User: What is the target, and what binder do we start from?

Model: The target is a Bacteroides protein containing an HNH endonuclease signature motif, possibly just one domain of it. The binder is a 121-residue nanobody.

User: Here is the target: MPVLILFCLKKFYRTAIIIFSKATLVQDGLRKDASGEYIHRDAYGKAEHPWGWEVDHIKPISEGGTNKLSNLRPLNIPANRGRNN

And the starting nanobody: QVQLQESGGGLEQPGGSLRLSCATSGVISSILTMGWYRQAPGKQRELVATFNDSGRANYADFVEGRFTISRDNAKNTVYLQMNGLRPEDTAVYYCHAYLLGRGTGRILSYWGQGTQVTVSS

Folding the sequences together gives this model.
Amino acid sequence: MPVLILFCLKKFYRTAIIIFSKATLVQDGLRKDASGEYIHRDAYGKAEHPWGWEVDHIKPISEGGTNKLSNLRPLNIPANRGRNN
Amino acid sequence: QVQLQESGGGLEQPGGSLRLSCATSGVISSILTMGWYRQAPGKQRELVATFNDSGRANYADFVEGRFTISRDNAKNTVYLQMNGLRPEDTAVYYCHAYLLGRGTGRILSYWGQGTQVTVSS
Repeated sequence: MPVLILFCLKKFYRTAIIIFSKATLVQDGLRKDASGEYIHRDAYGKAEHPWGWEVDHIKPISEGGTNKLSNLRPLNIPANRGRNN
Repeated sequence: QVQLQESGGGLEQPGGSLRLSCATSGVISSILTMGWYRQAPGKQRELVATFNDSGRANYADFVEGRFTISRDNAKNTVYLQMNGLRPEDTAVYYCHAYLLGRGTGRILSYWGQGTQVTVSS
């Protein structure tokens, strides 16, 4: 793997960890997102994991939100993507 | 020690219904999340529905409102009511649970052996 690609991956991982740490602590590695859903540090981007999570905009970009850390939160993937009942 | 036992699978017609059950035994700690997964031949196992200990249910997009997960806390049993069945729903359905290990705080994962659901084409 080229050094430049590895450096970019490490930067994204560090940013994701910072965002994850904004969620409410339950225990080491396990948190609850803003909706009360479980998320796990090791399940970033894992859509088939019940505690998988992704980065969400607090204020949507379409409504003037930004990509600054202050506008980013972790959200459980199953809850964020699958819910339309 | 912990065991998950699925039941309720079978053969059904398109548009029909089935009710799957997952009974737990040997649990002496908190169950954080229970869920249903499915695996069709030649496909990867995929999440169908989850139910967490706060009472929230989540569903995969392909469910399209046809399935409902629920829990009877008194019996540590989770159900999957499957309505509007389609041939694409044919798969082995597995129950899964995440628990906290007593005294350690480690997260433990348990799977049932699966129950076959077959929807005729």

Where do they meet?

Model: The nanobody's three CDR loops and some framework cover a site that includes target Glu37, Tyr38, His49, Pro50, Trp51, Pro78 and Ala79. Numbering is sequential along each chain, rather than by antibody convention. All structures and binding outcomes here are computed, and none has been measured. Each mutant carries substitutions in the nanobody and is compared with the parent, the best design so far.

User: What does Asp53Glu/Asn58Gln/Tyr98Arg do?

Model: In CDR2, Asp53 hydrogen-bonds to target Tyr38 and Asn58 to Glu37, while CDR3's Tyr98 lies against target His49, Pro50 and Trp51. The mutant ranks far worse, with no reliable placement. Arginine may suit that ring-rich patch poorly, though the lengthened CDR2 side chains could also matter.

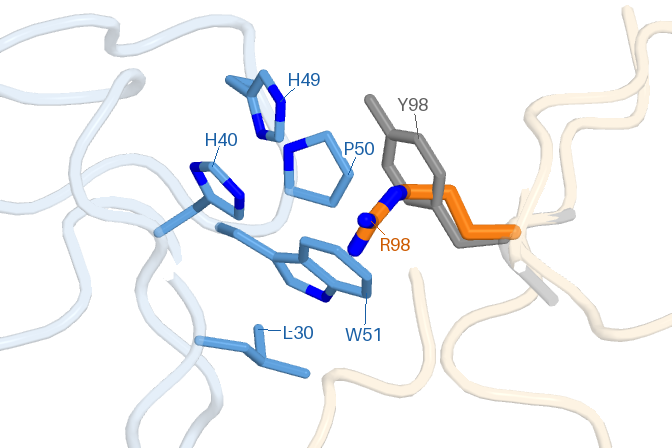
Tyr98Arg overlaid on the parent's pose near His49, Pro50 and Trp51, with the old side chain gray, the new orange and target residues blue. The close-ups each come from a single predicted structure, whose polar contacts are dashed; the text counts only contacts that most of the models share.

User: And Thr33Arg/Asn52Val/Leu100Phe?

Model: Thr33 in CDR1 hydrogen-bonds to target Trp51, Asn52 in CDR2 bonds to Glu37, and Leu100 in CDR3 grazes Q27's side of the site. This is predicted to be strongly deleterious, and the pose is uncertain. Crowding beside target Trp51 or losing Asn52's amide could be responsible.

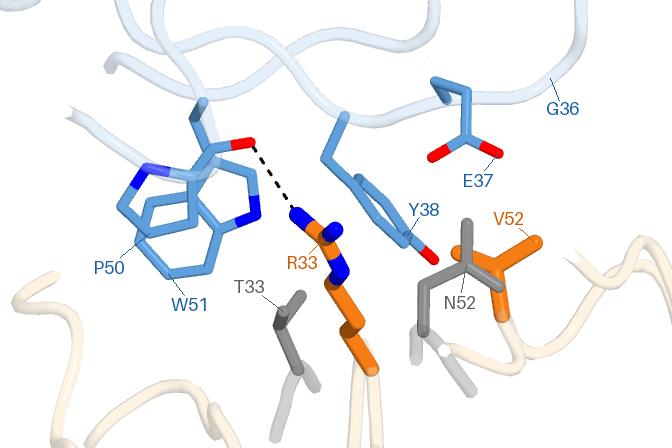
Thr33Arg and Asn52Val with target Glu37, Tyr38 and Trp51.

User: How about Asn58Lys/Tyr98Glu/Gly105Ser?

Model: Asn58 and Tyr98 both hydrogen-bond to the target, at Glu37 and His49, and CDR3's Gly105 backbone bonds to Gln27. The mutant ranks much lower and has no dependable pose. The new charges may be costly beside the target's prolines.

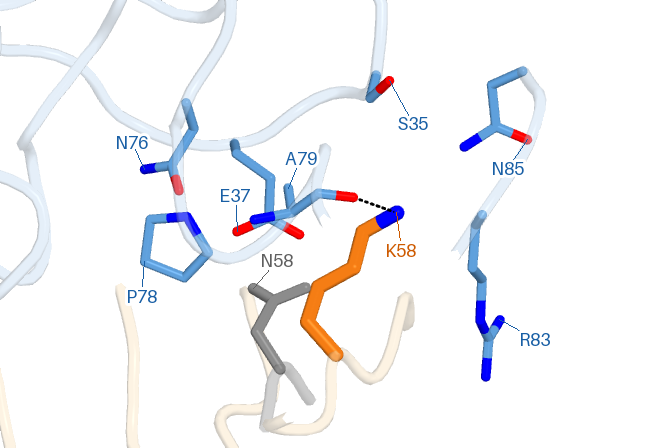
Asn58Lys near target Glu37, Pro78 and Ala79.

User: What about Thr50Val/Asn52His/Arg56Leu?

Model: These are all in CDR2: Thr50 touches target Pro50, Asn52 meets Glu37 and Tyr38, and Arg56 reaches Ser35 and Glu37. It ranks far worse, without a credible complex. Removing a positive charge near the target's glutamate is one possible cause.

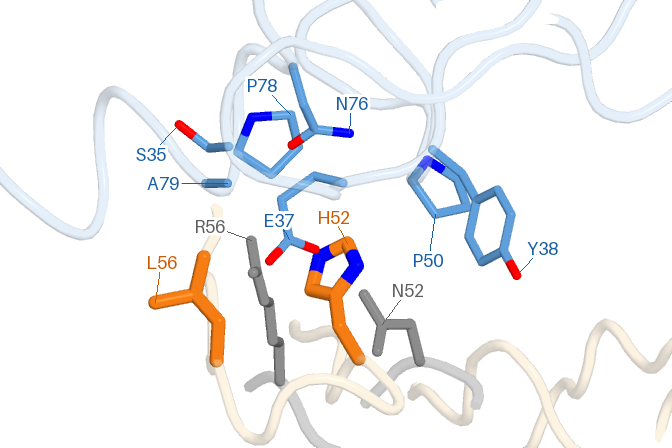
Arg56Leu and Asn52His beside target Ser35, Glu37 and Tyr38.

User: What happens with Asn52Thr/Asn58Gln?

Model: Both asparagines hydrogen-bond to target Glu37. Replacing them is predicted to be highly deleterious, leaving the placement unresolved. The replacements are polar too, so length and shape probably matter.

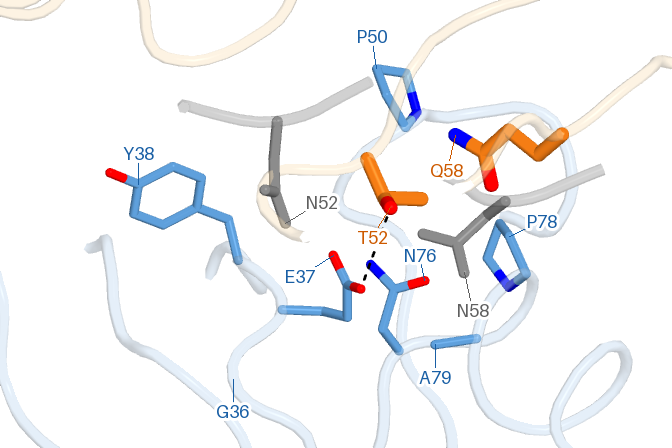
Asn58Gln and Asn52Thr around target Glu37, Tyr38 and Pro78.

User: And Thr33Ala/Asn58Leu?

Model: Thr33 bonds to target Trp51, and Asn58 sits against Glu37, Pro78 and Ala79. The pair ranks far lower, with no trustworthy pose. Neither new side chain can hydrogen-bond, but their effects cannot be separated.

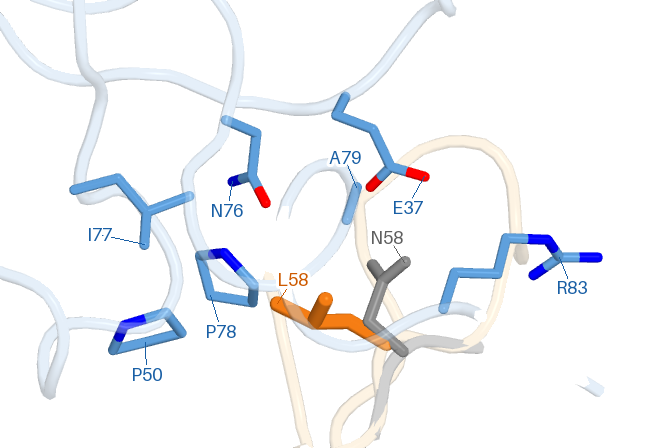
Asn58Leu overlaid on the parent's pose by target Glu37, Pro78 and Ala79.

User: How does Asn52His/Ala57Gln/Gly105Tyr fare?

Model: Asn52 bonds to target Glu37 and Gly105 to Gln27, while CDR2's Ala57 has no lasting contact. The mutant ranks much worse, and its docking is uncertain. Every side chain grows, so crowding is plausible.

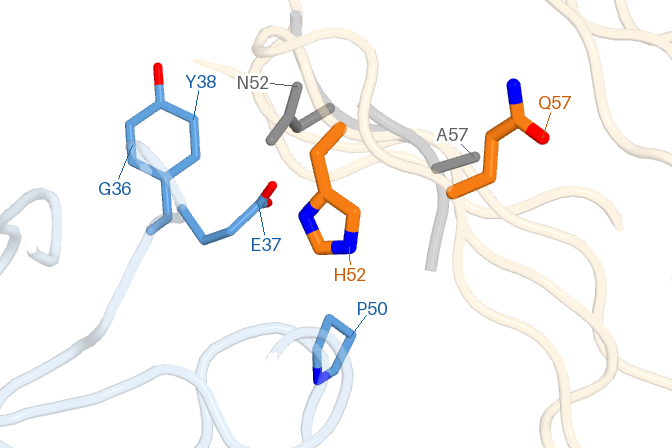
Asn52His and Ala57Gln with target Gly36, Glu37 and Tyr38.

User: What of Ser54Thr/Asn58Ile/Leu100Ala?

Model: Ser54 in CDR2 brushes target Gly36, Leu100 brushes Gln27, and Asn58 bonds to Glu37. The prediction is strongly deleterious, with no settled pose. Isoleucine may fit poorly, or shortening Leu100 may remove useful nonpolar surface.

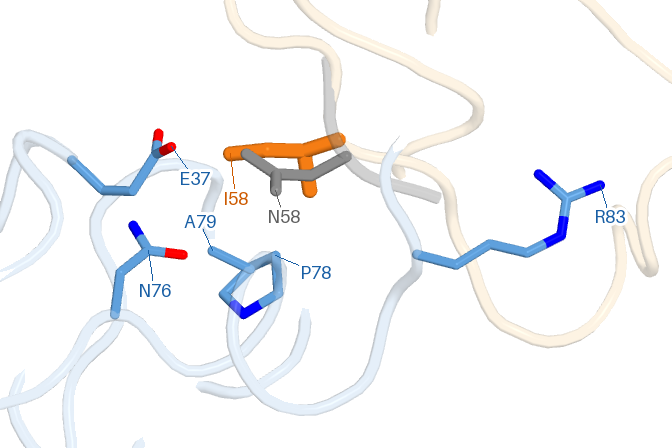
Asn58Ile near target Glu37, Pro78 and Ala79.

User: And Asp53Asn/Tyr98Leu?

Model: Asp53 hydrogen-bonds to target Tyr38, and Tyr98 to His49. This ranks far below the parent, which remains the starting design. Without a reliable model of the complex, the cause is unclear.

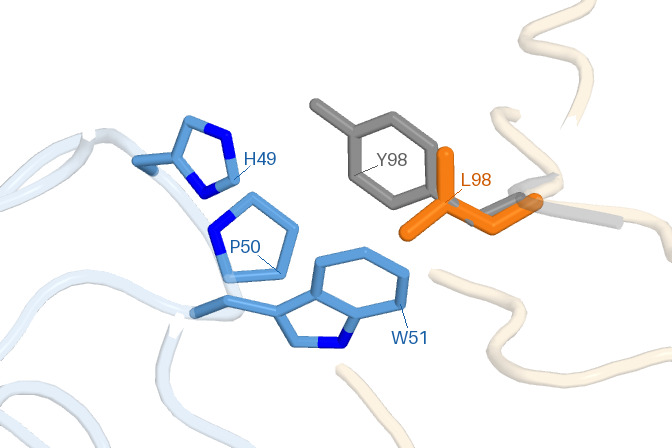
Tyr98Leu overlaid on the parent's pose beside target His49, Pro50 and Trp51.

User: What does Asp53Ser/Leu99Thr do?

Model: Asp53 rests against target Tyr38 and bonds to it, while CDR3's Leu99 makes no consistent contact. The mutant ranks better and becomes the parent. Ser53 bonds to the target backbone at Gly36 and Tyr38, and Thr99 skims Trp51.

The pose shifts, bringing binder Leu100 against target Gln27 and Leu30, and Thr33 against Pro50. Binder Leu47 loses its bond to Glu48, and Arg56 leaves Ser35. The new seating may explain the gain, though neither substitution can be credited alone.

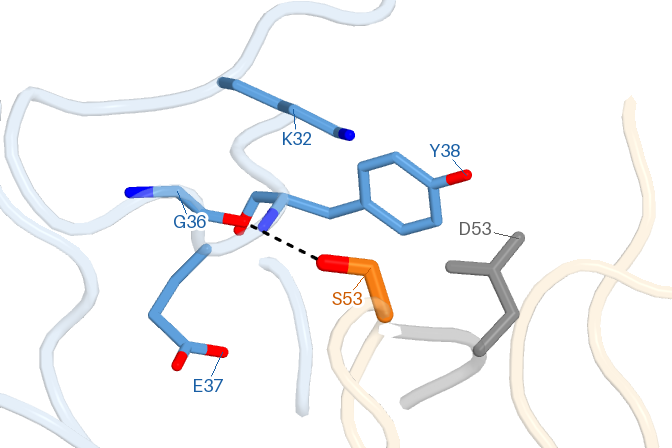
Asp53Ser with target Gly36, Glu37 and Tyr38.

User: From that parent, what about Ser53Asp/Tyr98Val/Leu100Phe?

Model: Ser53 holds the target backbone, Tyr98 covers His49, Pro50 and Trp51, and Leu100 now nestles against Gln27, Leu30 and Trp51. The mutant ranks far worse and cannot be placed reliably. Phenylalanine may be too bulky at 100, as it also appears in an earlier low-ranking mutant.

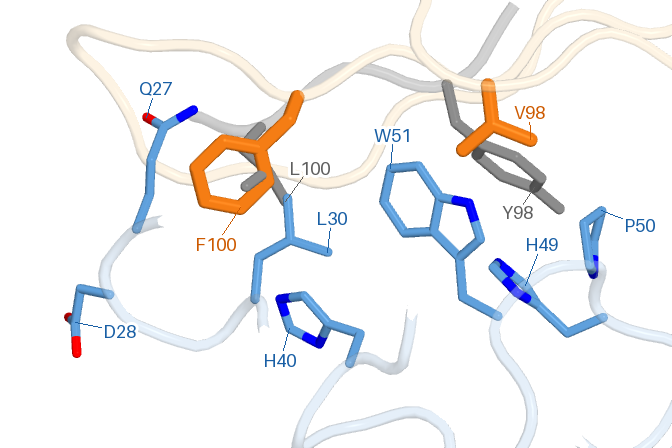
Leu100Phe and Tyr98Val among target Gln27, Leu30, His49 and Trp51.

User: And Thr33Ile/Gly105His/Ile107Thr?

Model: Thr33 bonds to target Trp51, Gly105's backbone now bonds to His40, and CDR3's Ile107 leans on His40 and Trp51. This is predicted to be very deleterious, with an unresolved pose. Losing the hydroxyl at 33 or nonpolar bulk at 107 could upset the fit around the target's tryptophan.

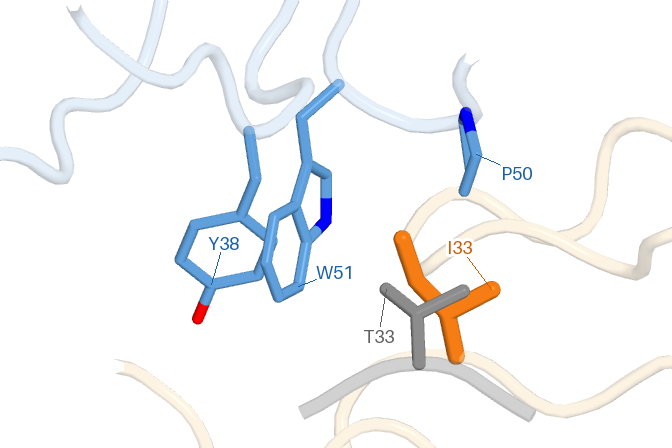
Thr33Ile beside target Tyr38, Pro50 and Trp51.

User: How about Leu32Asn/Ser53Asp/Tyr98Val?

Model: CDR1's Leu32 touches target Tyr38 and Trp51, Ser53 bonds to the backbone of Gly36 and Tyr38, and Tyr98 spans His49 to Trp51. The mutant ranks higher and is carried forward. Asn32 and Val98 both contact target Trp51, and Asp53 again bonds to Tyr38. In the binder's framework, Tyr37 and Leu47 gain hydrogen bonds to target Glu48, and Leu47 meets Pro78.

The smaller valine may let the framework approach. However, Ser53Asp/Tyr98Val ranks far worse when paired with Leu100Phe, suggesting that Asn32 helps, Phe100 hurts, or both.

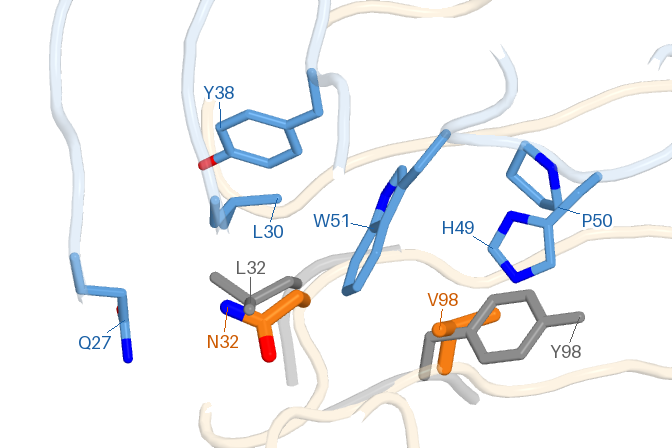
Leu32Asn and Tyr98Val near target Tyr38, Pro50 and Trp51.

User: What happens with Asn58Val/His96Val/Gly105Ser?

Model: Asn58 bonds to target Glu37 and touches Ala79, His96 at the base of CDR3 contacts Pro50, and Gly105's backbone bonds to His40. The combination is predicted to be beneficial and becomes the parent. Val58 fits against target Glu37, Pro78 and Ala79, while Val96 makes no persistent contact. Ser105 keeps the backbone bond and adds contact with Asp28.

Elsewhere, binder Asn32 gains a hydrogen bond to target Tyr38 and Tyr37 reaches Pro50, while Thr33 leaves Pro50 and Ile107 leaves Asp42. Compact valine plausibly suits the proline and alanine surface. Leucine and isoleucine at 58 appear in much poorer mutants, but with other partners and an earlier parent, so a size limit is only a guess.

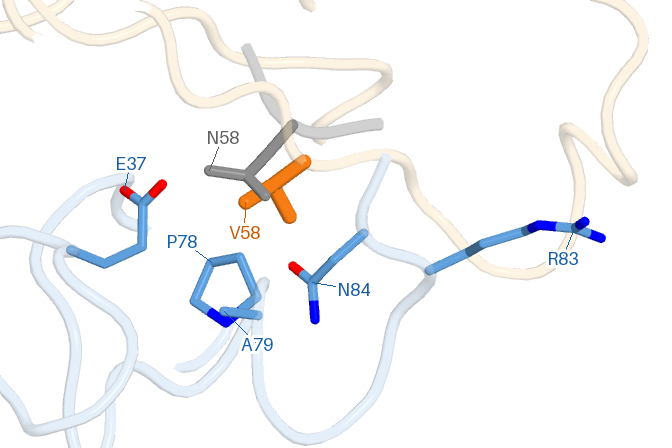
Asn58Val with target Glu37, Pro78 and Ala79.

User: And Asn32Leu/Thr99Ile?

Model: Asn32 bonds to target Tyr38 and touches Trp51, which Thr99 only grazes. The mutant ranks far lower. Leu32 still contacts both rings but cannot make that hydrogen bond, and binder Asn52 loses its bond to the target's Gly36 backbone. Ile99 remains marginal to the interface. This suggests that the amide at 32 matters, although Thr99Ile could also affect the loop's shape.

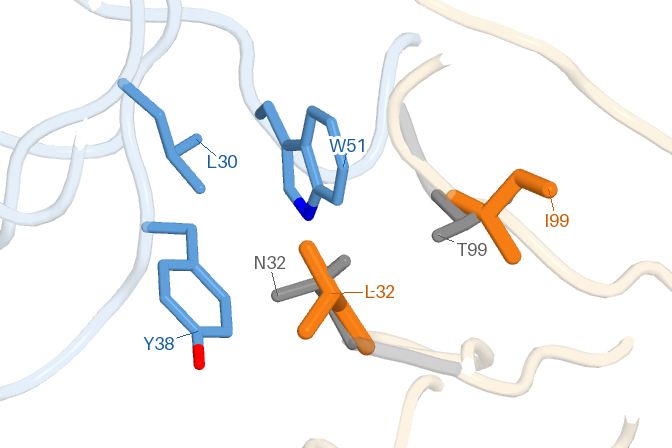
Asn32Leu and Thr99Ile near target Leu30, Tyr38 and Trp51.

User: What about Ala57Gly/Ile107Val?

Model: Ala57 lightly touches target Arg83, Asn84 and Asn85, and Ile107 lies against His40, His49 and Trp51. This one ranks worse. Gly57 has no stable contact, and Val107 no longer reaches His49. Binder Asn32 also loses Tyr38 and Trp51, although Ile31 picks up Tyr38 and Val98 picks up Pro50. Trimming these side chains seems to loosen the fit beyond their own positions.

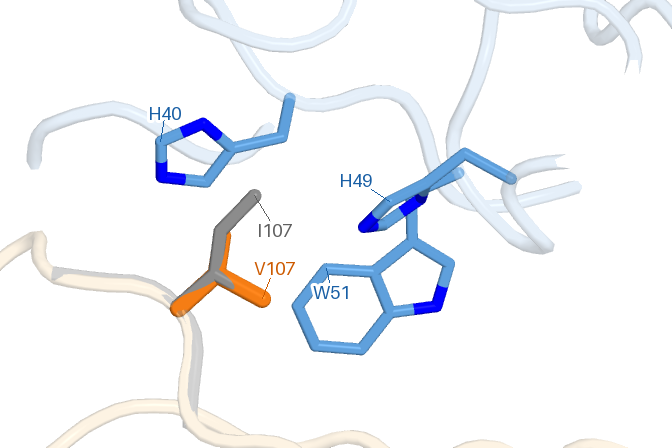
Ile107Val beside target His40, His49 and Trp51.

User: How does Arg56Gln/Val98Met/Ile107Leu fare?

Model: Arg56 now forms a salt bridge with target Glu37 and hydrogen bonds to Asn84 and the Ser35 backbone. Val98 and Ile107 both touch target Trp51. The mutant ranks much worse, with no convincing pose. Glutamine cannot form the salt bridge, and the other substitutions may disturb packing at the tryptophan.

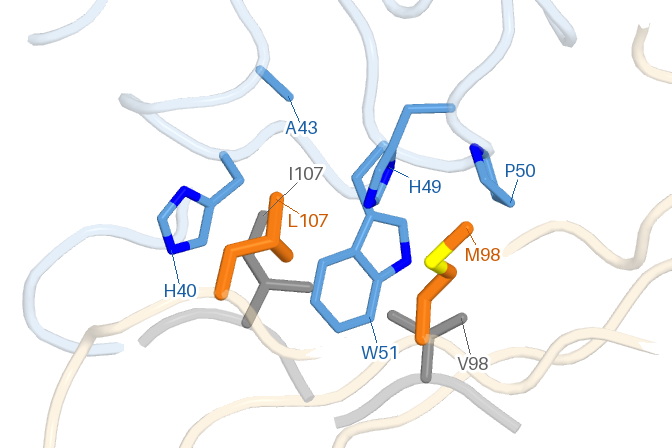
Ile107Leu and Val98Met near target His40, His49 and Trp51.

User: And Thr33Ser/Leu100Glu?

Model: Thr33 both touches and bonds to target Trp51, while Leu100 contacts Gln27, Leu30 and Trp51. The pair is predicted to be strongly deleterious, and the placement is uncertain. A carboxylate probably suits that largely nonpolar patch poorly, and serine lacks threonine's methyl group for packing.

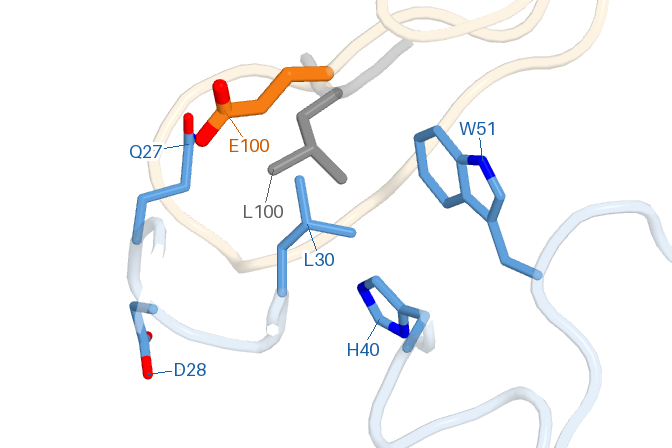
Leu100Glu overlaid on the parent's pose by target Gln27, Leu30 and Trp51.

User: Which design ranks best overall?

Model: The one carrying Leu32Asn/Asn58Val/His96Val/Tyr98Val/Leu99Thr/Gly105Ser, with Asp53 restored. It ranks far better than the start, and its interface is predicted with confidence.

Its sequence is: QVQLQESGGGLEQPGGSLRLSCATSGVISSINTMGWYRQAPGKQRELVATFNDSGRAVYADFVEGRFTISRDNAKNTVYLQMNGLRPEDTAVYYCVAVTLGRGTSRILSYWGQGTQVTVSS

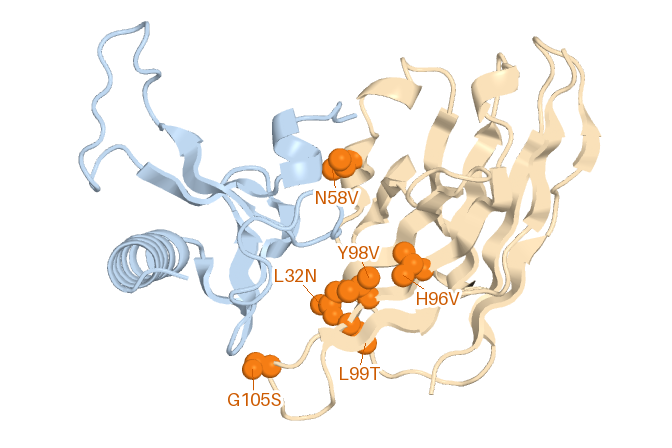
The whole final complex, with the target pale blue, the binder pale orange and side chains that differ from the start as orange spheres.

User: So what does this target want from a binder?

Model: The predictions favor a close fit around target Trp51, using nonpolar Val98, Leu100 and Ile107, with Thr33 supplying a hydrogen bond. At target Tyr38, they favor small polar partners: Asn32, Asn52 and Asp53, though serine at 53 also serves in an earlier parent.

Binder Arg56 provides a positive charge for target Glu37, compact Val58 covers Pro78 and Ala79, and small Ser105 sits by Asp28 and His40. Framework Tyr37 and Leu47 extend the interface to target Glu48, Pro50 and Pro78.

The predictions argue against charges at 98 or 100, bulky rings at 100 or 105, shortening Ile107, and replacing Thr33, Asn52 or Arg56. Every mutant combines substitutions, so each preference is an inference that may depend on the neighboring residues.